# Binding a charged strand of a Sphingomonas head-tail adaptor

This site on the Sphingomonas head-tail adaptor posed a problem of mixed chemistry. Acidic and basic side chains lay close together on its strands and loops, interspersed with small nonpolar groups. A binder had to satisfy exposed backbone and cover the nonpolar patches while compensating for any water it stripped from the charges.

Target sequence: MSGGLAGTLRERVTVLRQGAERDALGGAAGDWVEVARVWAAPRPERSVASKDGAVRGALRWTVALRPCPVAVGDRLARGDGLLAVTAVERDPATPDRILVHAEEVA

Starting minibinder, 91 residues: PPYAELSEREKVEVFLARLREYLLEHGASEAEAEAAIEGIRVEIRDGVIIATVYRRGRGREIETAFDGLDDAEMLRAANLLAEIYVRRLRE

Here is the predicted structure of the unmutated complex.
């Protein structure tokens, strides 16, 4: 059993998922509930140019997590705020962690 | 028709078309974009778009949200997928 990854995942994050309820306009209206709490290594990305060359205002993050049922649309709660999950990478060569792309929630 | 009303096959085709467009906009030739599209499998699994990027026979899976996307959400998801794909090719 490989050891050694626990030392690099130094921040505790909570994975939140919004319930499936919809409001009268079809928009998401459910409560946010905890689905996991895991060790993580969030890394902010500097800036992201759009295809038209403009710098986007939202700060993007790459977050390594211990394996957990995180999905696109979830939020990661950390001491400094919330990150909205936009993509999840799972690589069979590194099954002991997953890589999450996220954006700060304003 | 709105993206959310498309069939699963049509939704996959939209994502592949957007990936191709992204690659061309970021400097790929038409031949390079075609080759990249052939090196990726896009499928829908349990309502989620999964892109698998094959490198030396090993697939890295990239998951993005699929069901309920409006057109703007779809475009952002497709552009993010294309960006991740390009980063992994350069690695």
């Amino acid at each position: 059993m490989s050891g050694g990854l626990a030392g690099t995942l130094r921040e505790r994050v909570t994975v939140l998922r919004q319930g499936a309820e919809r409001d009268a306009l079809g928009g998401a209206a459910g409560d946010w509930v905890e689905v996991a709490r895991v060790w993580a290594a969030p890394r902010p990305e500097r800036s992201v140019a759009s295809k038209d060359g403009a710098v986007r205002g939202a700060l993007r993050w790459t977050v390594a997590l211990r394996p957990c049922p995180v999905a696109v649309g979830d939020r990661l709660a950390r001491g400094d705020g919330l990150l909205a999950v936009t993509a999840v990478e799972r690589d069979p060569a590194t099954p002991d962690r997953i890589l999450v792309h996220a954006e700060e929630v304003a | 028709p709105p993206y959310a009303e498309l069939s699963e096959r049509e939704k996959v085709e939209v994502f592949l078309a957007r990936l191709r467009e992204y690659l061309l906009e970021h400097g790929a030739s038409e031949a390079e974009a075609e080759a990249a599209i052939e090196g990726i499998r896009v499928e829908i699994r349990d309502g989620v778009i999964i892109a698998t990027v094959y490198r030396r026979g090993r697939g890295r899976e990239i998951e993005t949200a699929f069901d309920g996307l409006d057109d703007a959400e779809m475009l952002r998801a497709a552009n993010l997928l294309a960006e991740i794909y390009v980063r992994r090719l350069r690695e």

All structures and changes in binding described here were computed, and none was measured.

In the starting model, the binder's third strand paired with the target, backbone to backbone, through binder Glu61 with target Arg90 and binder Glu63 with target Val88. The binder's third helix set Leu80 against target Thr86 and Ala87, and Ile84 against target Glu89 and His101. Salt bridges accompanied both strand and helix. Each trial edited the running best, which at first was this design.

## 1. E63W

E63W was disfavored by the calculation. On the binder's third strand, Glu63 had rested against target Val72 and formed a salt bridge with target Arg90. Tryptophan kept the backbone hydrogen bond to target Val88 and leaned on that residue, but gave up both earlier side-chain contacts. Aromatic bulk was apparently a poor exchange for a well-placed carboxylate.

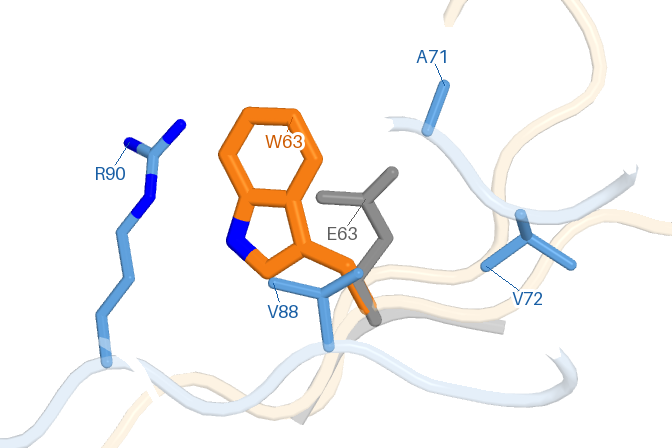
E63W with target Ala71, Val72, Val88 and Arg90, showing the old side chain in gray, the new in orange and the target residues in blue. Here and below, any dashes link polar atoms that lie close in one sampled model; some don't hold up in repeat predictions, and the text doesn't count them.

## 2. E61D

Predicted binding was far weaker with E61D. Binder Glu61 had paired with target Arg90 through its backbone, and the aspartate variant could not be placed reliably on the target. The edit preserved charge, but aspartate is less suited to strands, so it may have unsettled the backbone needed for pairing.

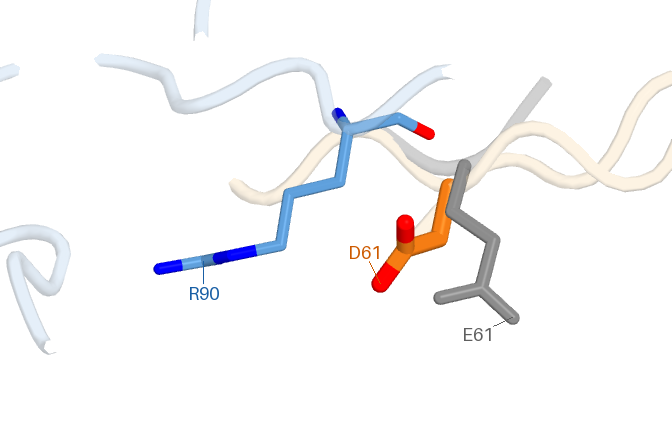
E61D, shown with target Arg90.

## 3. R87V

R87V was predicted to be severely damaging. Arg87, on the binder's third helix, had made a salt bridge with target Glu45 while lying near the like charge of target Arg60. With valine, no dependable binding arrangement emerged. The missing bridge was one possible cause, and the poor fit of a short, beta-branched residue to a helix was another.

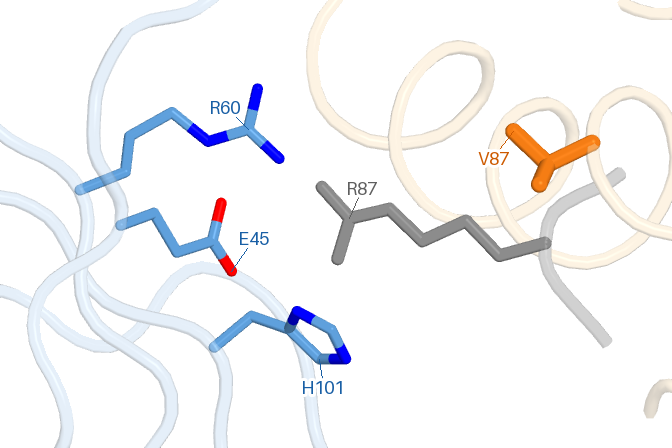
R87V laid onto the earlier design's pose, with target Glu45, Arg60 and His101.

## 4. E61Y

E61Y underperformed the starting design in silico by a wide margin. As with aspartate, the backbone pairing with target Arg90 gave way to an uncertain placement of the whole binder. Tyrosine is comfortable in strands, so strand preference could not account for both results. Glutamate's combination of reach and charge may have mattered, although its contacts did not show how.

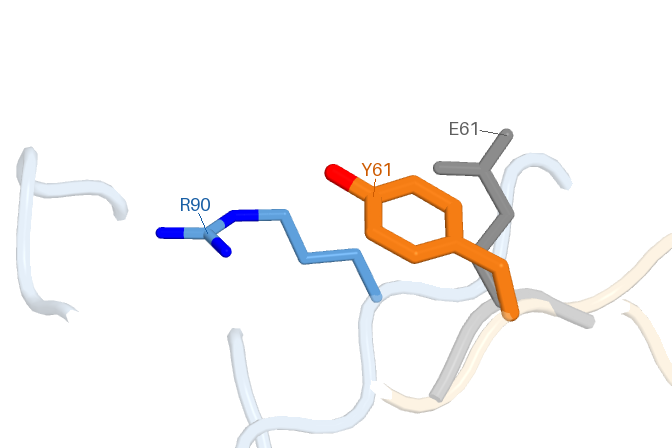
E61Y, shown with target Arg90.

## 5. E25L

The calculation disfavored E25L. Neither glutamate nor leucine at this position on the binder's first helix held a persistent contact with the target, so the interface offered no direct explanation. The starting design remained the running best.

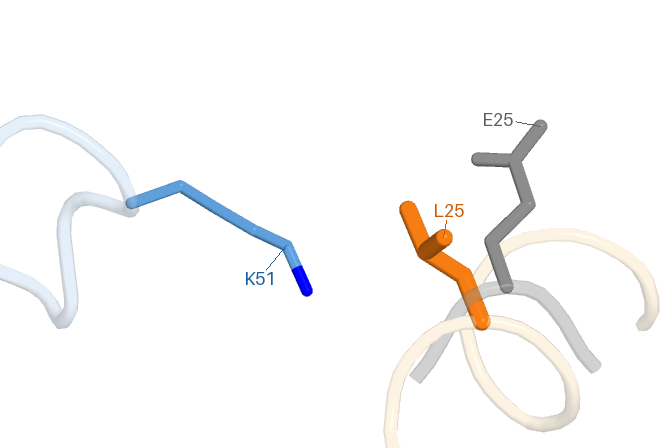
E25L, shown with target Lys51.

## 6. R60H

R60H was predicted to strengthen binding greatly. On the binder's third strand, Arg60 had formed salt bridges with target Glu89 and Asp91 and lain against the latter. Histidine instead hydrogen-bonded to Glu89 and fitted against both acids. Elsewhere, binder Glu63 gained contact with target Ala71, and binder Arg88 settled against target Glu89 and Leu99.

A compact polar ring may have let the surfaces seat more closely, which could outweigh salt bridges made by a long, flexible side chain. R60H was carried forward.

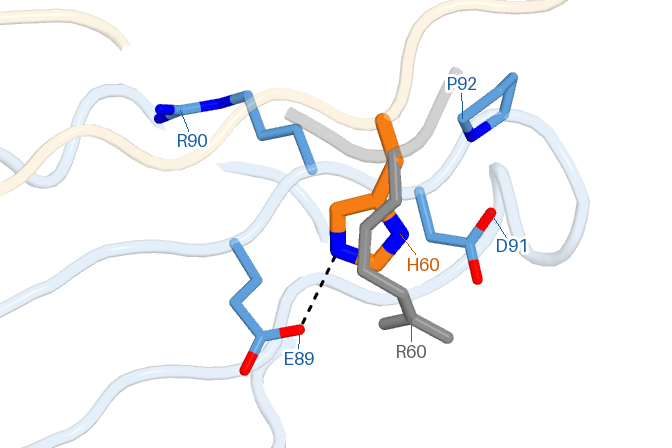
R60H, shown with target Glu89, Arg90, Asp91 and Pro92.

## 7. E61D

Repeated on the new running best, E61D was again strongly disfavored by the calculation. Binder Asp61 only grazed target Arg90, and the backbone hydrogen bond was gone. Further along the strand, binder Glu63 lost its packing against target Ala71 and Val72, along with a hydrogen bond to the Val72 backbone. Removing a single methylene thus seemed to loosen a whole stretch of the strand.

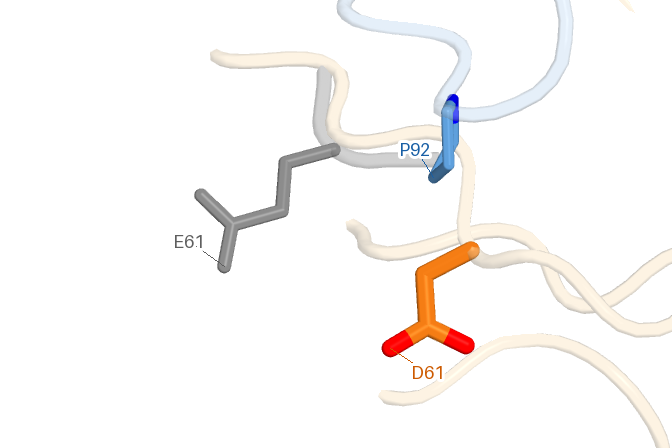
E61D with the old binder laid onto the new pose, beside target Pro92.

## 8. N79S

N79S was predicted to weaken binding. Position 79 lay on the binder's third helix, next to the interface residue Leu80, but neither asparagine nor serine engaged the target consistently. Any effect was presumably indirect.

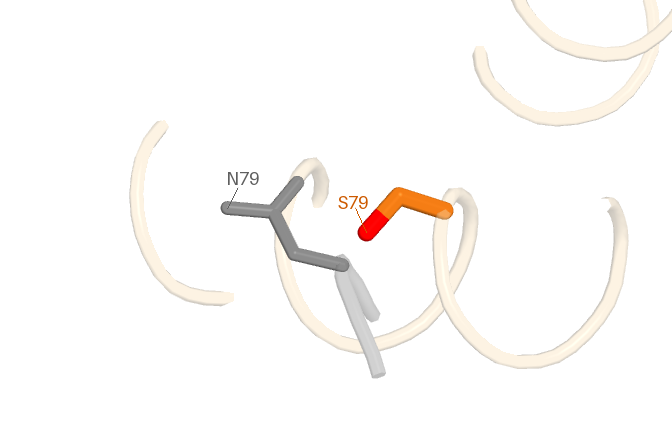
N79S, with no target residue close enough to be drawn.

## 9. H60D

With H60D, predicted binding fell far below that of the running best. The binder lost histidine's hydrogen bond to target Glu89, and the new aspartate lay against target Pro92, near the like charge of Asp91.

The binder also shifted. Its Glu63 replaced Glu61 as the backbone partner of target Arg90 and lost contacts with target Ala71 and Val72. Binder Arg55 now bridged to target Asp91, and binder Thr64 met target Glu89. Repulsion between the acids plausibly pushed the strand into this different register.

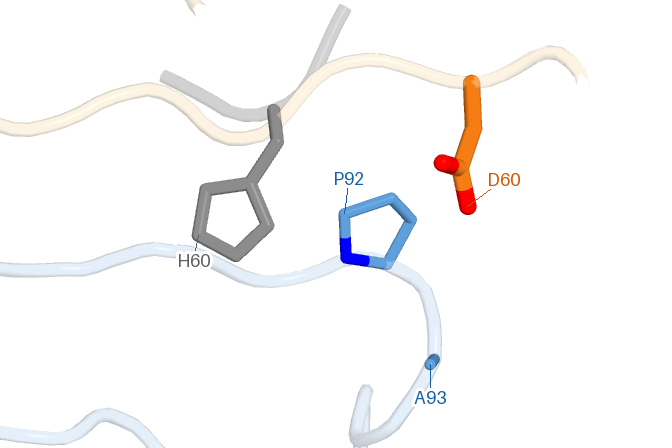
H60D with the old binder laid onto the new pose, beside target Pro92 and Ala93.

## 10. G59P

G59P outperformed the running best in silico. Glycine and proline alike only brushed target Arg90 and Pro92 from the binder's third strand. Binder His60 actually lost its packing against target Glu89, as did binder Glu63 against target Ala71, so contacts did not explain the gain. Proline restricts a backbone that glycine leaves mobile, and it may have reduced the cost of ordering the strand. G59P was kept alongside R60H.

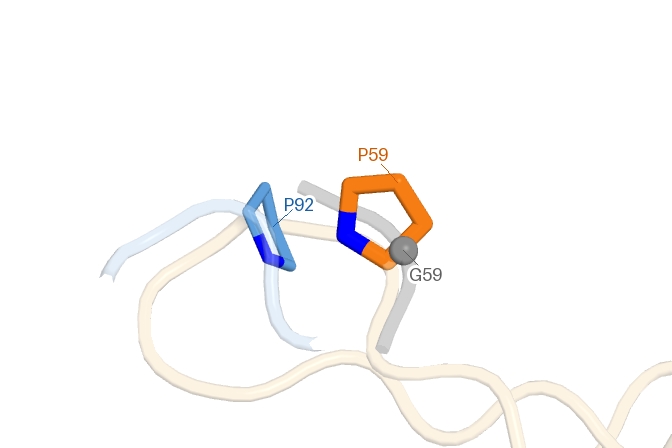
G59P, shown with target Pro92.

## 11. R45E

Predicted binding was weaker after R45E. This position on the binder's first strand had no lasting contact with the target before or after the edit. Reversing its charge might have disturbed the binder's own electrostatics, but the interface gave no evidence of a cause.

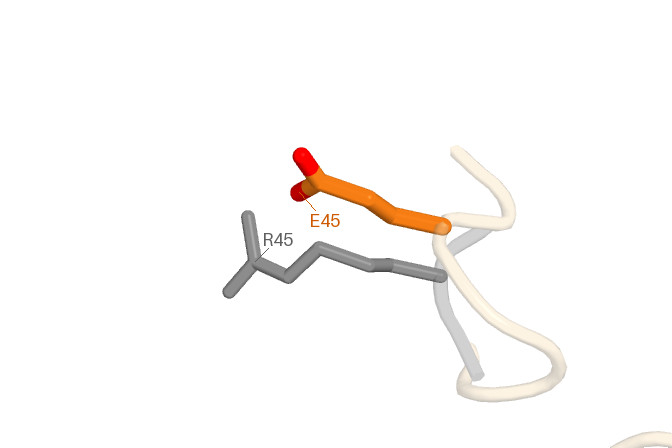
R45E, with no target residue near enough to be shown.

## 12. Y54R

Y54R underperformed in silico. Neither side chain made a steady contact with the target from the binder's second strand. Aromatic residues often stabilize a sheet, so one possibility was that binder Tyr54 had helped support the pairing strand.

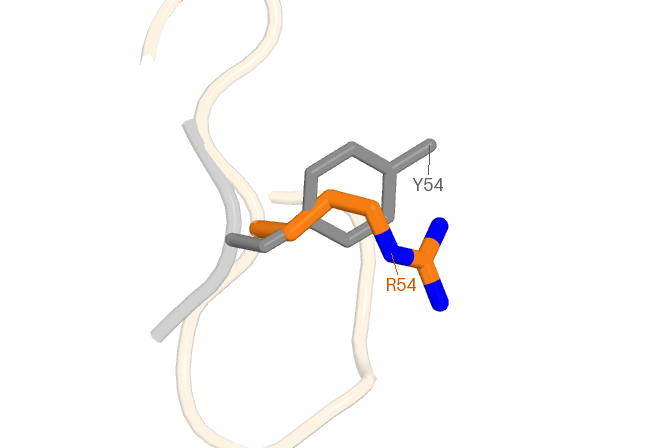
Y54R, with no target residue within drawing distance.

## 13. I84T

I84T was predicted to weaken binding sharply. From the binder's third helix, Ile84 had nestled against target Glu89 and His101, whereas the threonine variant found no convincing position on the target. Threonine kept the beta branch but was smaller and carried a hydroxyl, which suggested that nonpolar bulk mattered here even against polar partners.

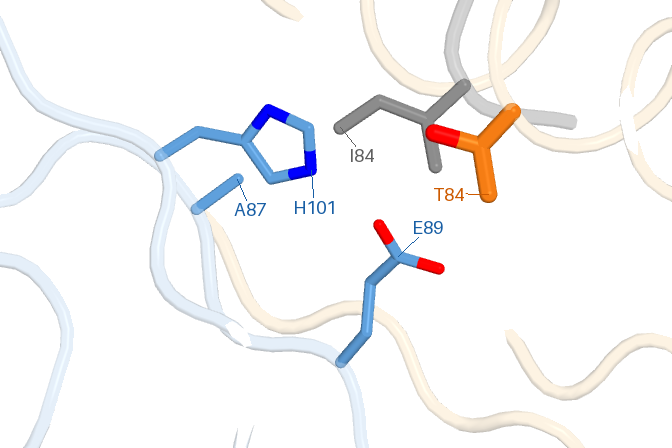
I84T laid onto the earlier design's pose, with target Ala87, Glu89 and His101.

## 14. P59F

The calculation heavily disfavored P59F. Despite its size, phenylalanine made only the same glancing contacts with target Arg90 and Pro92 that proline had. A new salt bridge from binder Arg58 to target Asp91 did not compensate. The result fitted the idea that binder position 59 acted through backbone shape more than through buried surface.

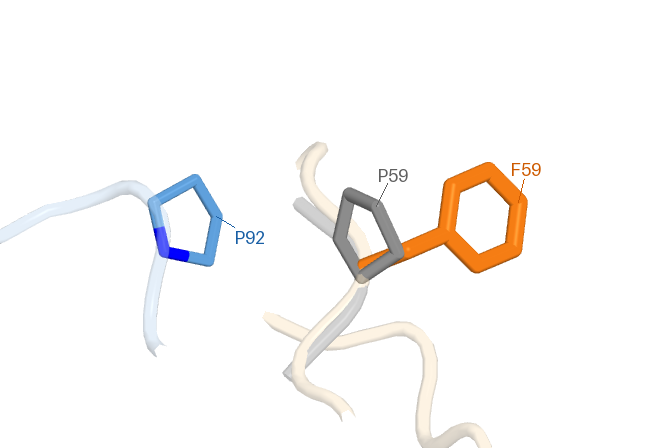
P59F, shown with target Pro92.

## 15. R87Q

R87Q was predicted to be tolerated, with essentially no change. In the running best, binder Arg87 no longer bridged to target Glu45 but still lay near target Arg60. Glutamine removed that like-charge pairing and made no stable contact of its own.

A positive charge therefore seemed dispensable here. The earlier valine result may have reflected shape or polarity, although it came from a different background. R87Q was not carried forward.

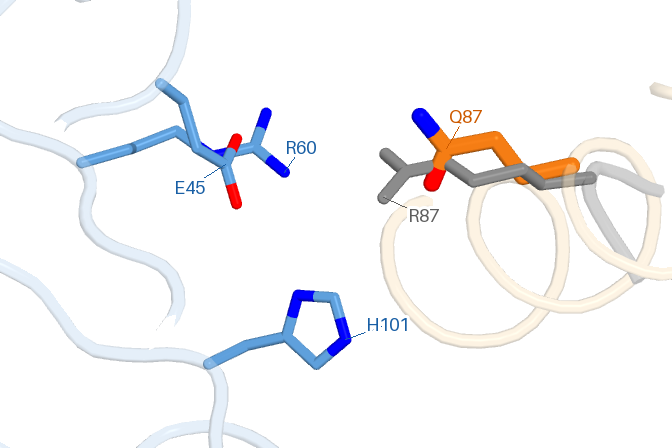
R87Q, shown with target Glu45, Arg60 and His101.

## 16. I84Q

I84Q was predicted to be highly damaging. Where binder Ile84 had fitted against target Glu89 and His101, glutamine left the complex without a well-defined arrangement. Glutamine suits helices and is longer than threonine, so the likeliest common cause for both results was the loss of isoleucine's nonpolar packing surface.

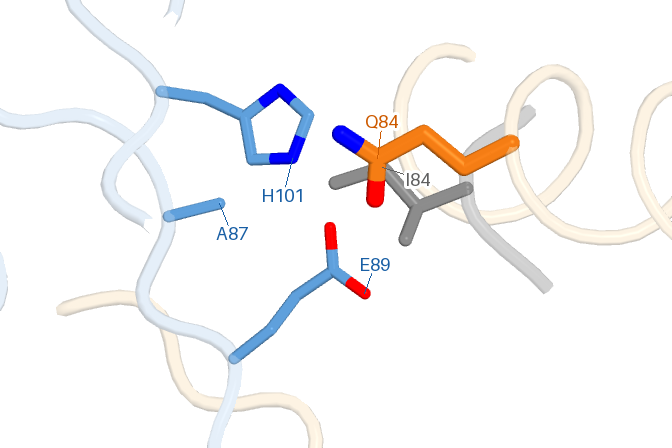
I84Q laid onto the earlier design's pose, with target Ala87, Glu89 and His101.

## The resulting design and the target's preferences

The overall best design was R60H+G59P. Its predicted binding was far stronger than that of the starting design, and its interface was modelled with confidence.

Final sequence: PPYAELSEREKVEVFLARLREYLLEHGASEAEAEAAIEGIRVEIRDGVIIATVYRRGRPHEIETAFDGLDDAEMLRAANLLAEIYVRRLRE

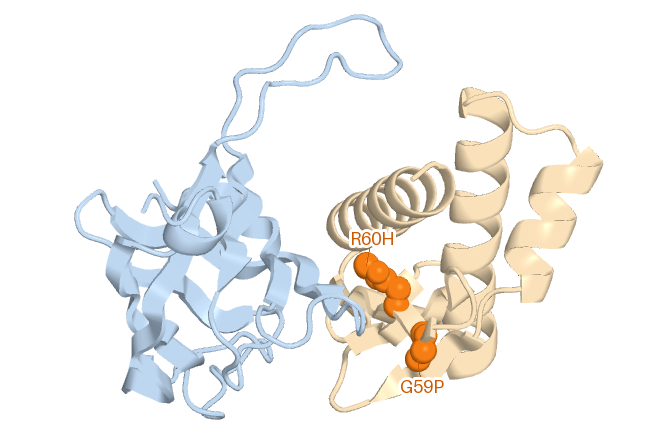
The whole final complex, with the target in pale blue, the binder in pale orange and the side chains that differ from the start as orange spheres.

The predictions favored a binder strand held in register, with Glu61 paired to target Arg90 and Glu63 to target Val88. Glutamate was preferred over every replacement tried at both positions, and at 63 it also engaged target Val72 and Arg90. Binder Ile62 and Thr64 lay against target Glu89 and Ala87, respectively, but were never varied. At binder position 60, facing target Glu89 and Asp91, a compact hydrogen-bonding histidine was favored over arginine or aspartate. Proline was favored just before it, probably for its rigidity.

On the binder's third helix, the predictions favored nonpolar isoleucine at 84, while position 87 accepted either arginine or glutamine, both long and polar. Three untested binder residues completed that face: Leu80 covered target Thr86 and Ala87, Glu83 bridged to target Arg60, and Arg88 bridged to target Glu89.

The calculations argued against an acid at binder position 60, polar replacements at 84, valine at 87, aspartate at 61, and the bulky aromatics tried at 59, 61 and 63. They also favored retaining binder Glu25, which touched target Lys51 in the final model, and binder Arg45, Tyr54 and Asn79, even though these made no regular contact with the target.